Designing a minibinder against flagellar FliJ

The target is the flagellar FliJ protein from a Latescibacteria bacterium, possibly a single domain of it: MRAFRFKLERVLQVRRLQEDLQREAFWKAQRDLDDAKEYLRALQEEFVKYKELLRSRRSGEAEAHEVLSYERYLDYLHTAIERQRQVVDRLRAQLEEHRRALHEAVRKRQVLERLKERQEDAYRRYKNKVFQNFLDEVGSRTDLRREDICGM

The starting design is a helical minibinder of 70 residues: GDEEYEAVIAEARAAGYTEEEIDMLIEVGRETAESEEAAEELLEDLAEDPDSEMYQDLSALLRIFMEENQ

This is the structural model for those sequences.
């Protein structure tokens, strides 16, 4: 009796590789999103810092050009914050696309592994049936060979 | 033809394969049929186990897809 051989084993190995590649892409997309969120937080913290500095300077004896410089920087930060929010939103959407791709790659590998298991189960049932038929045949033929030899 | 394709799918369902498993067999068949050499090689491998229902279904799908590519 031949040993079990899954004829789609090469395809299964390709699916495993594809899953690994998608997992790496998903983790990269997660890191990119986390980095973008950290940058957004840093911009927001700087905006709060300079808004407080501006308020302090207006309470003191700051010159007009110094106040205008703070106001220009705060305008810049406001624009940068809005642009970075859009980057975060885009990266969040991209992460979700990678999550779906990873789940699909996992599903494709799992389905093929289940097909392999189904084939292995069918092979095992066939092997058990052949072994049982062999036992039945040996039992019915043993008397013919044993008794003839001994009689001589 | 469409009748042959549908008959293979109906047989696979009757054999108890899930829709996901059937979709995987279709995908494997279509991908492999893109190369005549790969398709013929797979058909030879599958023929080594002629009693396997799964391999028979995949062989039938592969032949259908090879004809579509001509």
């Amino acid at each position: 009796m031949r040993a079990f051989r899954f004829k789609l084993e090469r395809v299964l190995q390709v699916r495993r590789l594809q899953e690994d590649l998608q997992r790496e892409a998903f983790w990269k997309a997660q890191r990119d999103l986390d980095d973008a969120k950290e940058y957004l937080r840093a911009l927001q913290e700087e905006f709060v810092k300079y808004k407080e500095l501006l308020r302090s300077r207006r309470s003191g004896e700051a010159e007009a050009h110094e106040v205008l410089s703070y106001e220009r920087y705060l305008d810049y930060l406001h624009t940068a914050i809005e642009r970075q929010r859009q980057v975060v939103d885009r990266l969040r959407a991209q992460l979700e696309e990678h999550r779906r791709a990873l789940h699909e790659a996992v599903r494709k590998r799992q389905v093929l592994e289940r097909l392999k298991e189904r084939q292995e189960d069918a092979y095992r049932r066939y092997k058990n049936k052949v072994f049982q038929n062999f036992l039945d045949e040996v039992g019915s033929r043993t008397d013919l060979r044993r008794e003839d030899i001994c009689g001589m | 033809g469409d009748e042959e394709y549908e008959a293979v799918i109906a047989e696979a369902r009757a054999a108890g394969y899930t829709e996901e498993e059937i979709d995987m067999l279709i995908e494997v068949g279509r991908e492999t049929a893109e190369s005549e050499e790969a398709a013929e090689e797979l058909l030879e491998d599958l023929a080594e186990d002629p009693d396997s229902e799964m391999y028979q279904d995949l062989s039938a799908l592969l032949r259908i897809f090879m004809e579509e590519n001509q």

The site spans two stretches of the target. Near the N-terminus, a loop carrying Arg5, Lys7 and Leu8 leads into a helix with Val11 and Arg15. A helical stretch further along contributes Lys108, Val111, Arg114, Leu115, Arg118 and Gln119. The binder faces these mainly with its second, third and fourth helices.

All structures and binding changes here are computed, not measured, and come from a model's assessment of each variant's interface. Each round makes several replacements in the reference, the best design so far, and compares the variant with it.

Round 1. Y55H and R63E both alter the binder's fourth helix. Tyr55 lies against the target's Lys7 and hydrogen-bonds to its backbone, while Arg63 has no regular partner on the target. The variant is a much poorer predicted binder than the starting design, which remains the reference. The model cannot place it reliably, so there are no new contacts to read. Histidine is shorter than tyrosine and glutamate reverses the charge at 63, but this round cannot separate their effects.

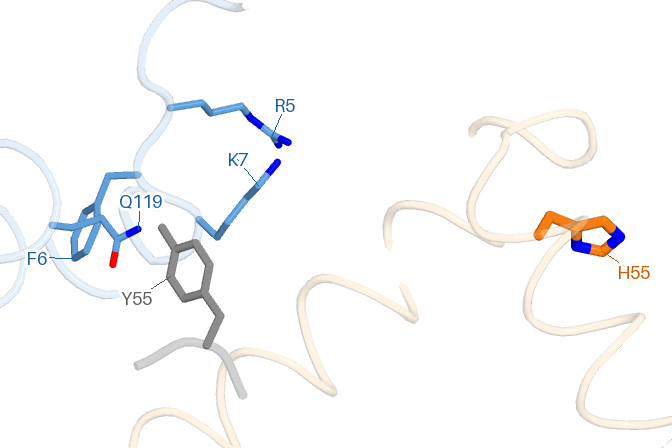
Y55H near the target's Arg5, Phe6, Lys7 and Gln119, with the old side chain in gray, the new one in orange and target residues in blue. Throughout, dashed lines are the polar contacts of just the one model drawn; the discussion ignores those that don't recur across predictions.

Round 2. E20K, V28L and E31R run along the second helix. Glu20 touches the target's Val111 and forms a salt bridge with Arg114, Val28 meets the target's Val11, and Glu31 pairs with the target's Arg15. The result is a far poorer predicted binder, with no dependable placement. Two acids facing arginines have become bases, so repulsion is a likely cause, though the larger leucine may also crowd its spot.

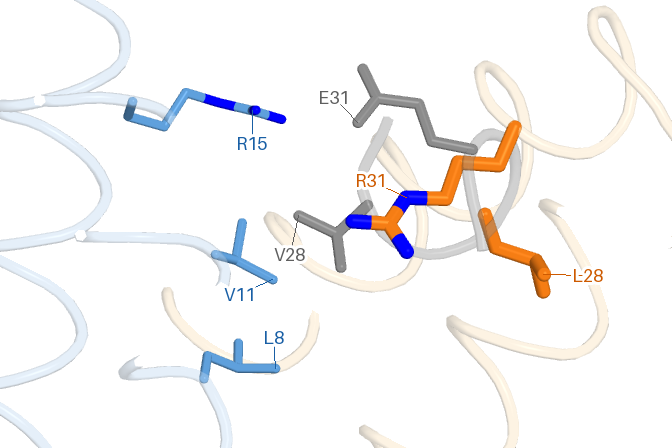
V28L and E31R with the target's Leu8, Val11 and Arg15.

Round 3. A33T changes a second-helix residue with no lasting hold on the target, and D49E lengthens a loop aspartate that only grazes the target's Gln119. Together they make a much poorer predicted binder, and its position is uncertain. The contacts do not explain this. Threonine branches close to the backbone and suits helices less well than alanine, so the trouble could lie within the binder.

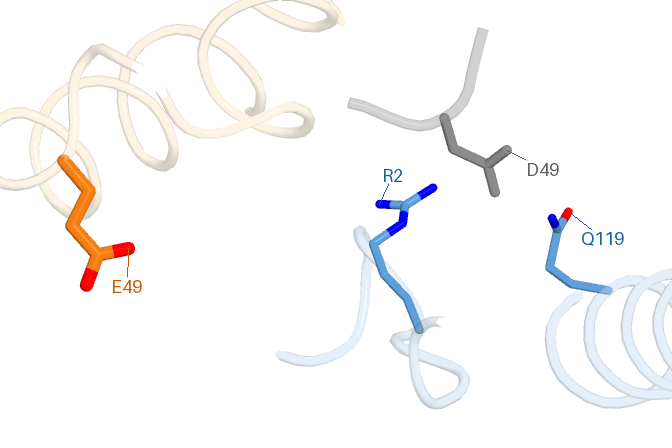
D49E with the target's Arg2 and Gln119.

Round 4. The replacements are Y17F, D45Q and M54I. Tyr17, in the loop before the second helix, rests on the target's Leu115 and Arg118. Asp45, in the third helix, pairs with the target's Arg5, and Met54, in the fourth, touches the target's Leu115 and Gln119. This variant is a far poorer predicted binder and finds no clear seat. It gives up a hydroxyl, a negative charge and a flexible side chain, any of which might matter.

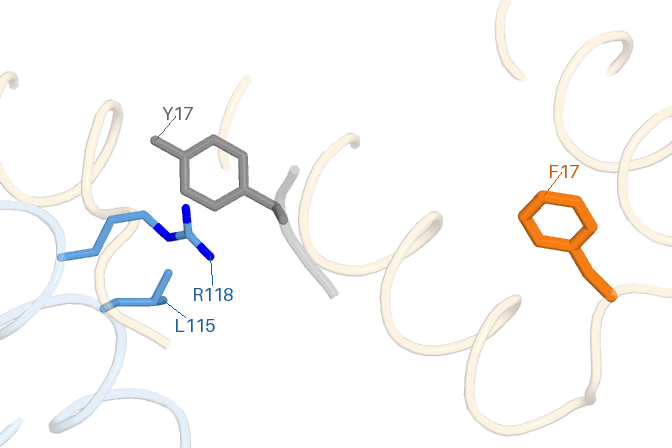
Y17F beside the target's Leu115 and Arg118.

Round 5. Y17M removes the ring lying on the target's Leu115 and Arg118, and L42K replaces a third-helix leucine that meets the target's Leu8. A much poorer predicted binder results, without a trustworthy complex. Lysine brings a positive charge to a nonpolar contact on an already basic surface, which is probably unfavorable, and methionine may cover less than the ring did.

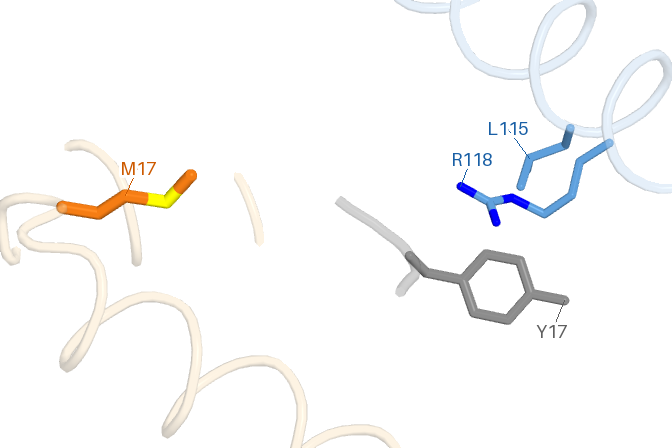
Y17M beside the target's Leu115 and Arg118.

Round 6. S52N, Y55H and F65L come together. The loop residue Ser52 hydrogen-bonds to the target's Gln119, Tyr55 holds the target's Lys7, and Phe65 in the fourth helix has no consistent target contact. The variant is a better predicted binder and becomes the reference, carrying all three replacements forward. Asn52 keeps the bond to Gln119, and His55 still lies against Lys7, though without the backbone hydrogen bond. The binder's Glu21 now leans on the target's Arg118 and its Glu48 gains a salt bridge to the target's Arg2, while Met54 loses touch with Leu115. A small adjustment of the fit may underlie the gain, but no single replacement can be credited. Since His55 is tolerated here, suspicion for round 1 shifts toward R63E.

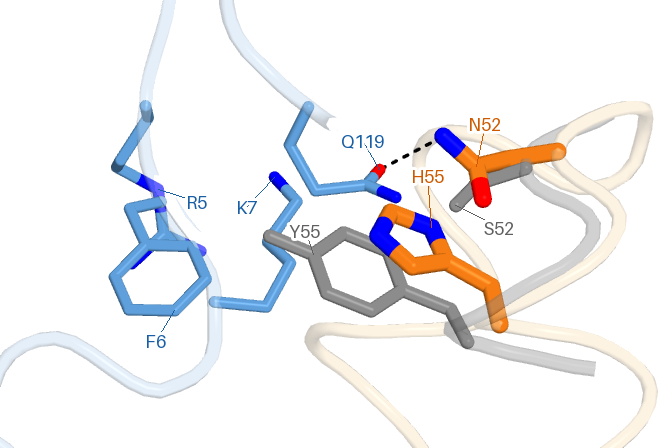
Y55H and S52N with the target's Arg5, Phe6, Lys7 and Gln119.

Round 7. M24L and L42A change two hydrophobic side chains. Met24, midway along the second helix, reaches across the target's Lys108, Val111, Leu112 and Leu115, and Leu42 meets the target's Leu8. The pair gives a far poorer predicted binder that the model cannot dock with confidence. Leucine may lack the reach and flexibility of methionine, and alanine probably leaves a gap. Both variants that give up Leu42 have now fared badly, each alongside another replacement.

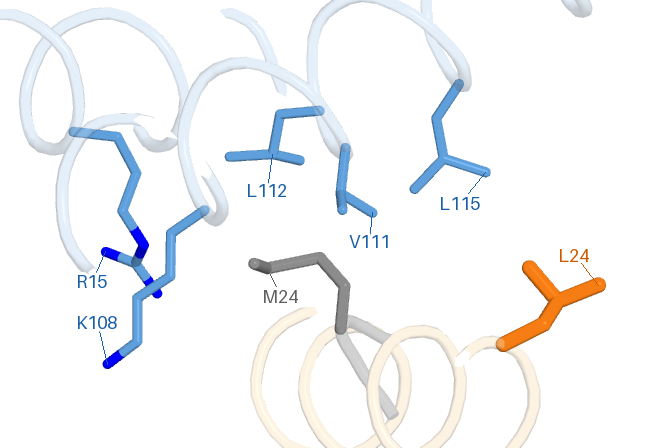
M24L among the target's Arg15, Lys108, Val111, Leu112 and Leu115.

Round 8. E27Y and D45W exchange acids for aromatics. Glu27, in the second helix, bridges the target's Arg15 and Lys108, and Asp45 pairs with the target's Arg5. This is a much poorer predicted binder, with no settled orientation. Aromatic rings can stack against basic side chains, but here they probably fail to make up for the lost charge pairing, and their bulk may be hard to accommodate.

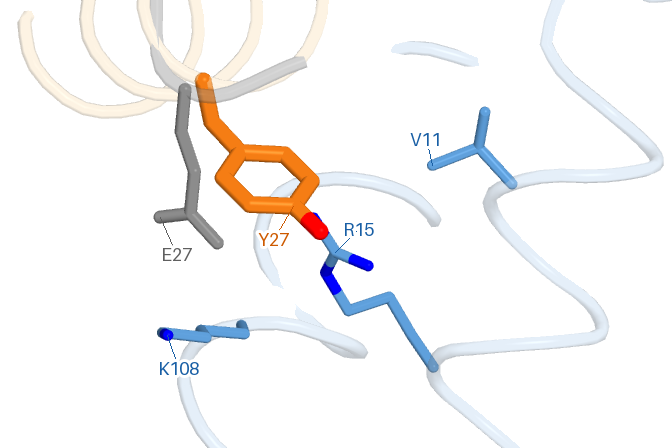
E27Y with the target's Val11, Arg15 and Lys108.

Round 9. E31Y replaces the partner of the target's Arg15, while M54S and L58I change fourth-helix residues touching the target's Gln119 and Leu8, respectively. The combination is a far poorer predicted binder, and its geometry is unreliable. Losing a salt bridge, shortening a side chain and reshaping a leucine contact could each contribute.

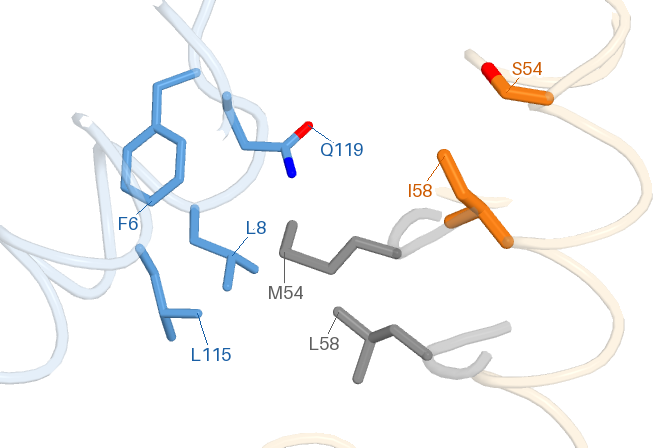
M54S and L58I with the target's Phe6, Leu8, Leu115 and Gln119.

Round 10. E31Q and D45E alter the acids paired with the target's Arg15 and Arg5. Glutamine keeps the size of Glu31 without its charge, and glutamate keeps the charge of Asp45 on a longer side chain. The variant is a much poorer predicted binder, with no credible placement. The salt bridges may depend on both charge and reach, although either replacement alone could account for the drop.

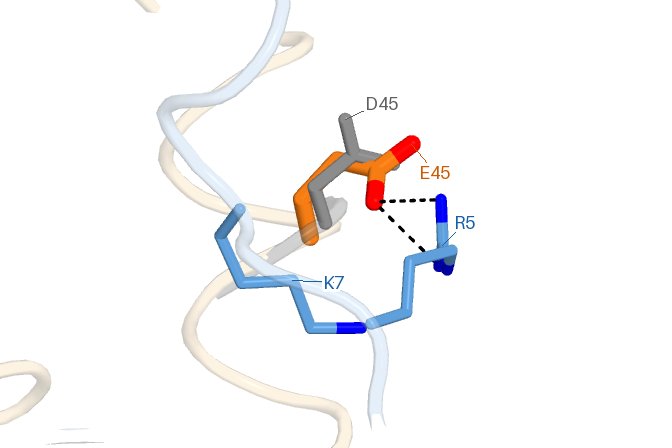
D45E beside the target's Arg5 and Lys7.

Round 11. E20D shortens the residue that meets the target's Val111 and Arg114, L25M changes a second-helix contact with the target's Leu115, and E41Q neutralizes a third-helix residue with no regular partner. Out comes a far poorer predicted binder, whose pose stays unresolved. Aspartate may be too short to both cover the valine and reach the arginine, but the altered shape at 25 and the lost charge at 41 are also candidates.

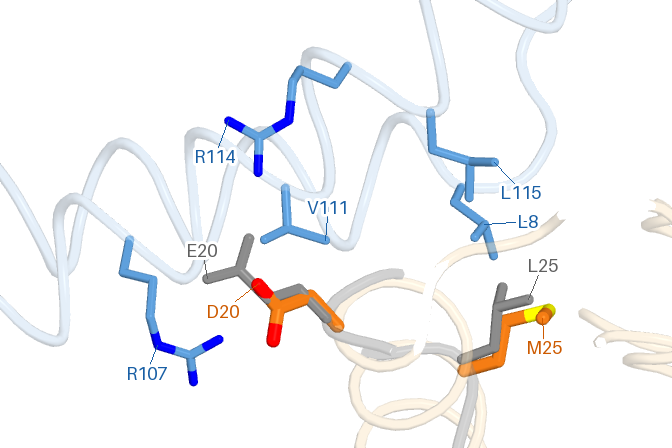
E20D and L25M with the target's Leu8, Arg107, Val111, Arg114 and Leu115.

Round 12. Y17D puts an acid in place of the ring on the target's Leu115 and Arg118, and E41Q again changes a residue without a stable contact. The variant is a much poorer predicted binder and cannot be positioned reliably. Aspartate might attract Arg118, but it offers little to Leu115. With phenylalanine and methionine also appearing only in poorer variants, tyrosine may be preferred here, though E41Q clouds the inference.

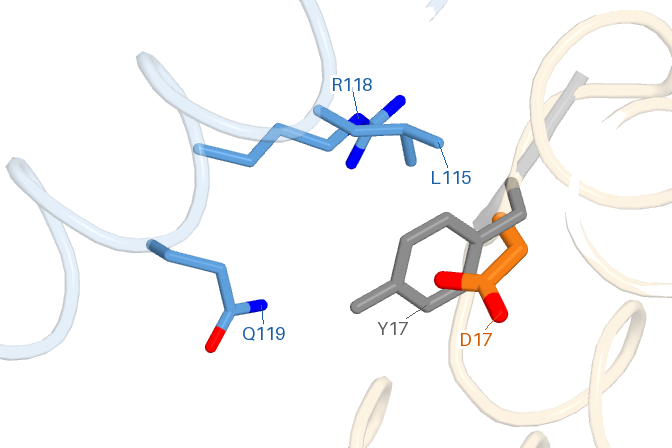
Y17D with the target's Leu115, Arg118 and Gln119.

Round 13. L25N and D45S introduce small polar residues where Leu25 touches the target's Leu115 and Asp45 pairs with the target's Arg5. They yield a far poorer predicted binder, with no well-defined complex. Asparagine is probably a poor match for a leucine surface, and serine cannot form the salt bridge.

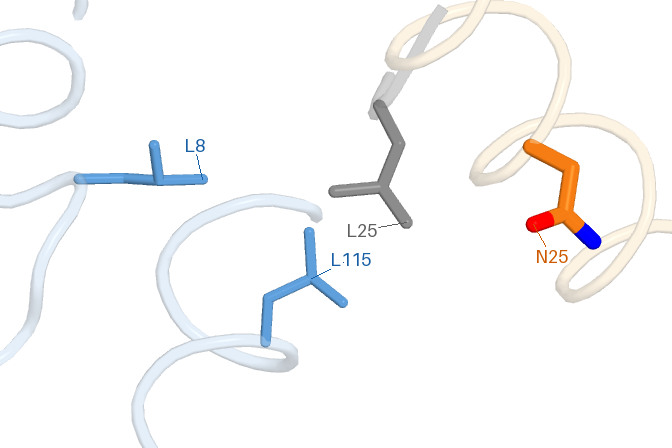
L25N near the target's Leu8 and Leu115.

Round 14. A15E changes a first-helix residue that does not engage the target, and D49E lengthens the loop aspartate, which in the present reference forms a salt bridge with the target's Lys7. This variant is a better predicted binder, and both replacements pass into the new reference. Glu15 finds no steady partner and Glu49 only brushes Lys7, so the local contacts do not explain the gain. Extra negative charge near a basic target could help. Glu49 is evidently acceptable in this setting, which makes A33T the likelier problem in round 3.

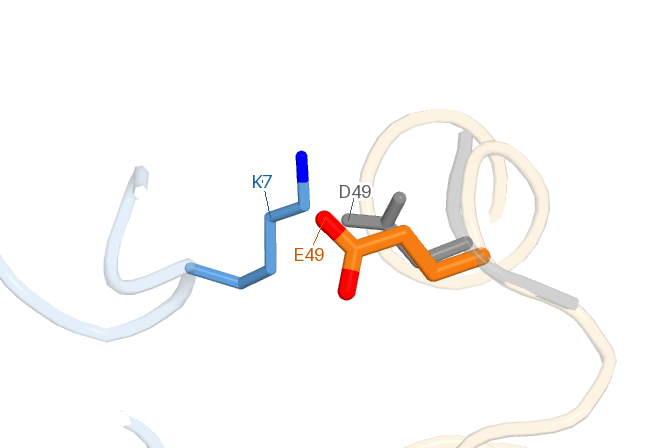
D49E beside the target's Lys7.

Round 15. R63E and I64L change neighbors in the fourth helix, neither in regular contact with the target. The result is a much poorer predicted binder, of uncertain placement, and the contacts offer no reason. R63E has now appeared in two such variants, which suggests that Arg63 may support the binder's own structure and that added negative charge does not help everywhere.

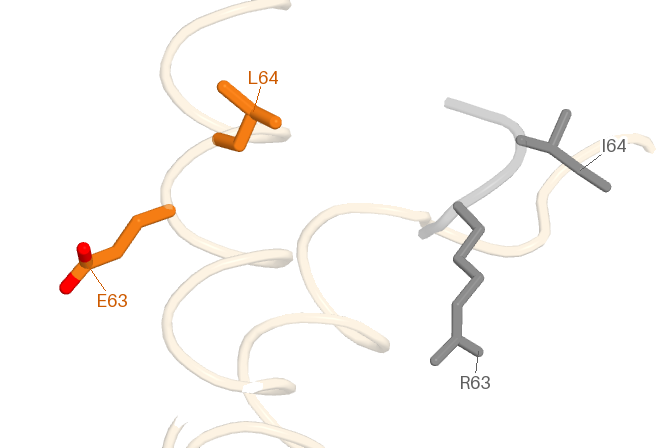
R63E and I64L, with no target residue close enough to be drawn.

Round 16. D2R, in the first helix, and D57F, in the fourth, replace aspartates that make no lasting target contact. The variant is about as good a predicted binder as the reference, which stays in place. Neither new side chain engages the target, and the binder's Glu21 no longer leans on the target's Arg118. These positions probably have room for quite different chemistry.

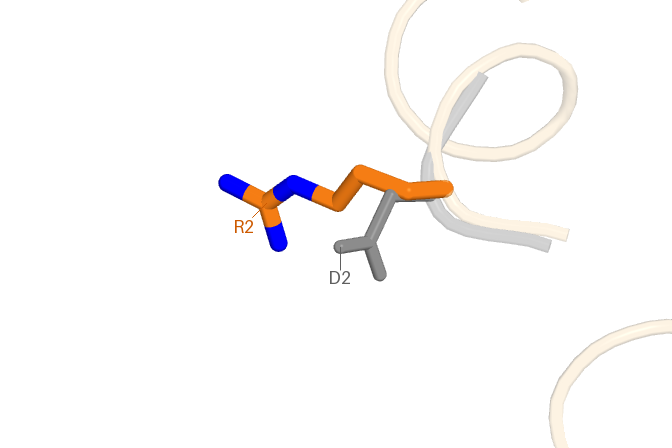
D2R in the binder, with no target residue within drawing range.

Round 17. I9A, T32I and A38E fall in the first, second and third helices, all at positions without consistent target contacts. The variant is a far poorer predicted binder, and the model settles on no pose. Nothing at the interface accounts for this. A cavity at 9, or crowding at 32 or 38, might disturb the packing between the binder's helices.

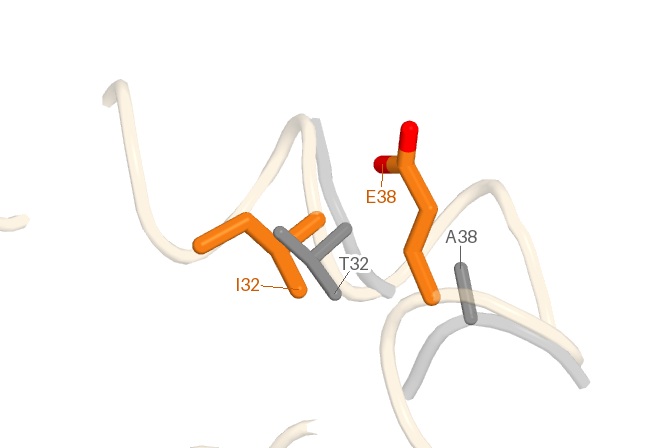
T32I and A38E, with no target residue near enough to be shown.

Round 18. V8G in the first helix joins A33T in the second, and neither original residue has a regular target partner. They produce a much poorer predicted binder with no reliable placement, again unexplained by contacts. Glycine tends to destabilize helices, and A33T was also present in round 3, so either may unsettle the fold.

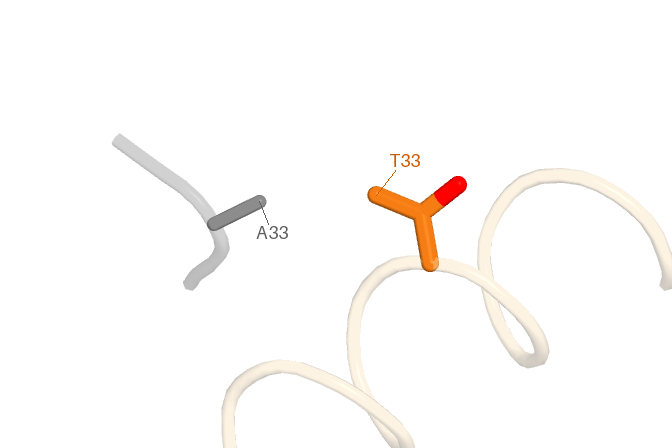
A33T, with no target residue close enough to appear.

The best design overall is the one from round 14, carrying A15E, D49E, S52N, Y55H and F65L: GDEEYEAVIAEARAEGYTEEEIDMLIEVGRETAESEEAAEELLEDLAEEPDNEMHQDLSALLRILMEENQ

It is a far better predicted binder than the starting design, and its interface is modelled with confidence. In this complex the binder's Glu41 also pairs with the target's Arg10, Glu21 reaches the target's Arg114, and Met54 touches the target's Leu8.

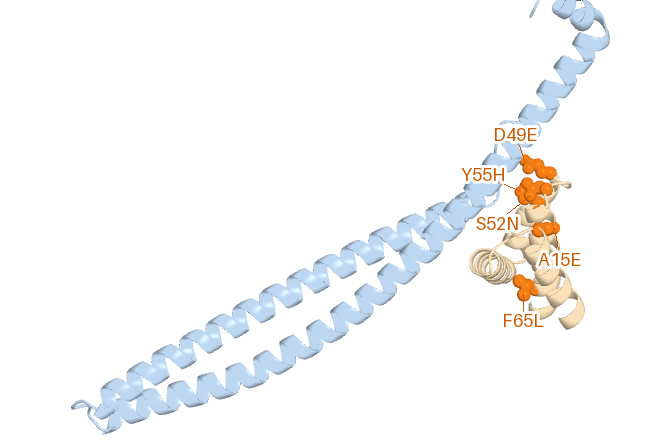
The whole final complex, with the target in pale blue, the binder in pale orange and the side chains that differ from the start as orange spheres.

The predictions favor a binder with a hydrophobic center ringed by acids. In the center, the binder's Met24 spans the target's Lys108, Val111, Leu112 and Leu115, with Tyr17 and Leu25 also covering Leu115. The binder's Val28 meets the target's Val11, and Leu42, Met54 and Leu58 gather around the target's Leu8. Around them, the binder's Glu20 and Glu21 serve the target's Arg114 and Arg118, Glu27 and Glu31 its Arg15 and Lys108, Glu41 its Arg10, Asp45 its Arg5, and Glu48 its Arg2 and Lys7. The binder's Gly16 backbone and Asn52 side chain hydrogen-bond to the target's Arg118 and Gln119, respectively, while Leu46 and a ring at 55 lie along the target's Lys7.

The predictions argue against neutralizing, reversing or resizing those acids, and against shrinking the hydrophobic contacts or making them polar. They also counsel care with the binder's Ala33, Arg63 and other helix positions that may support the fold. Because every replacement was tried in company, these patterns are firmer than the verdict on any single residue.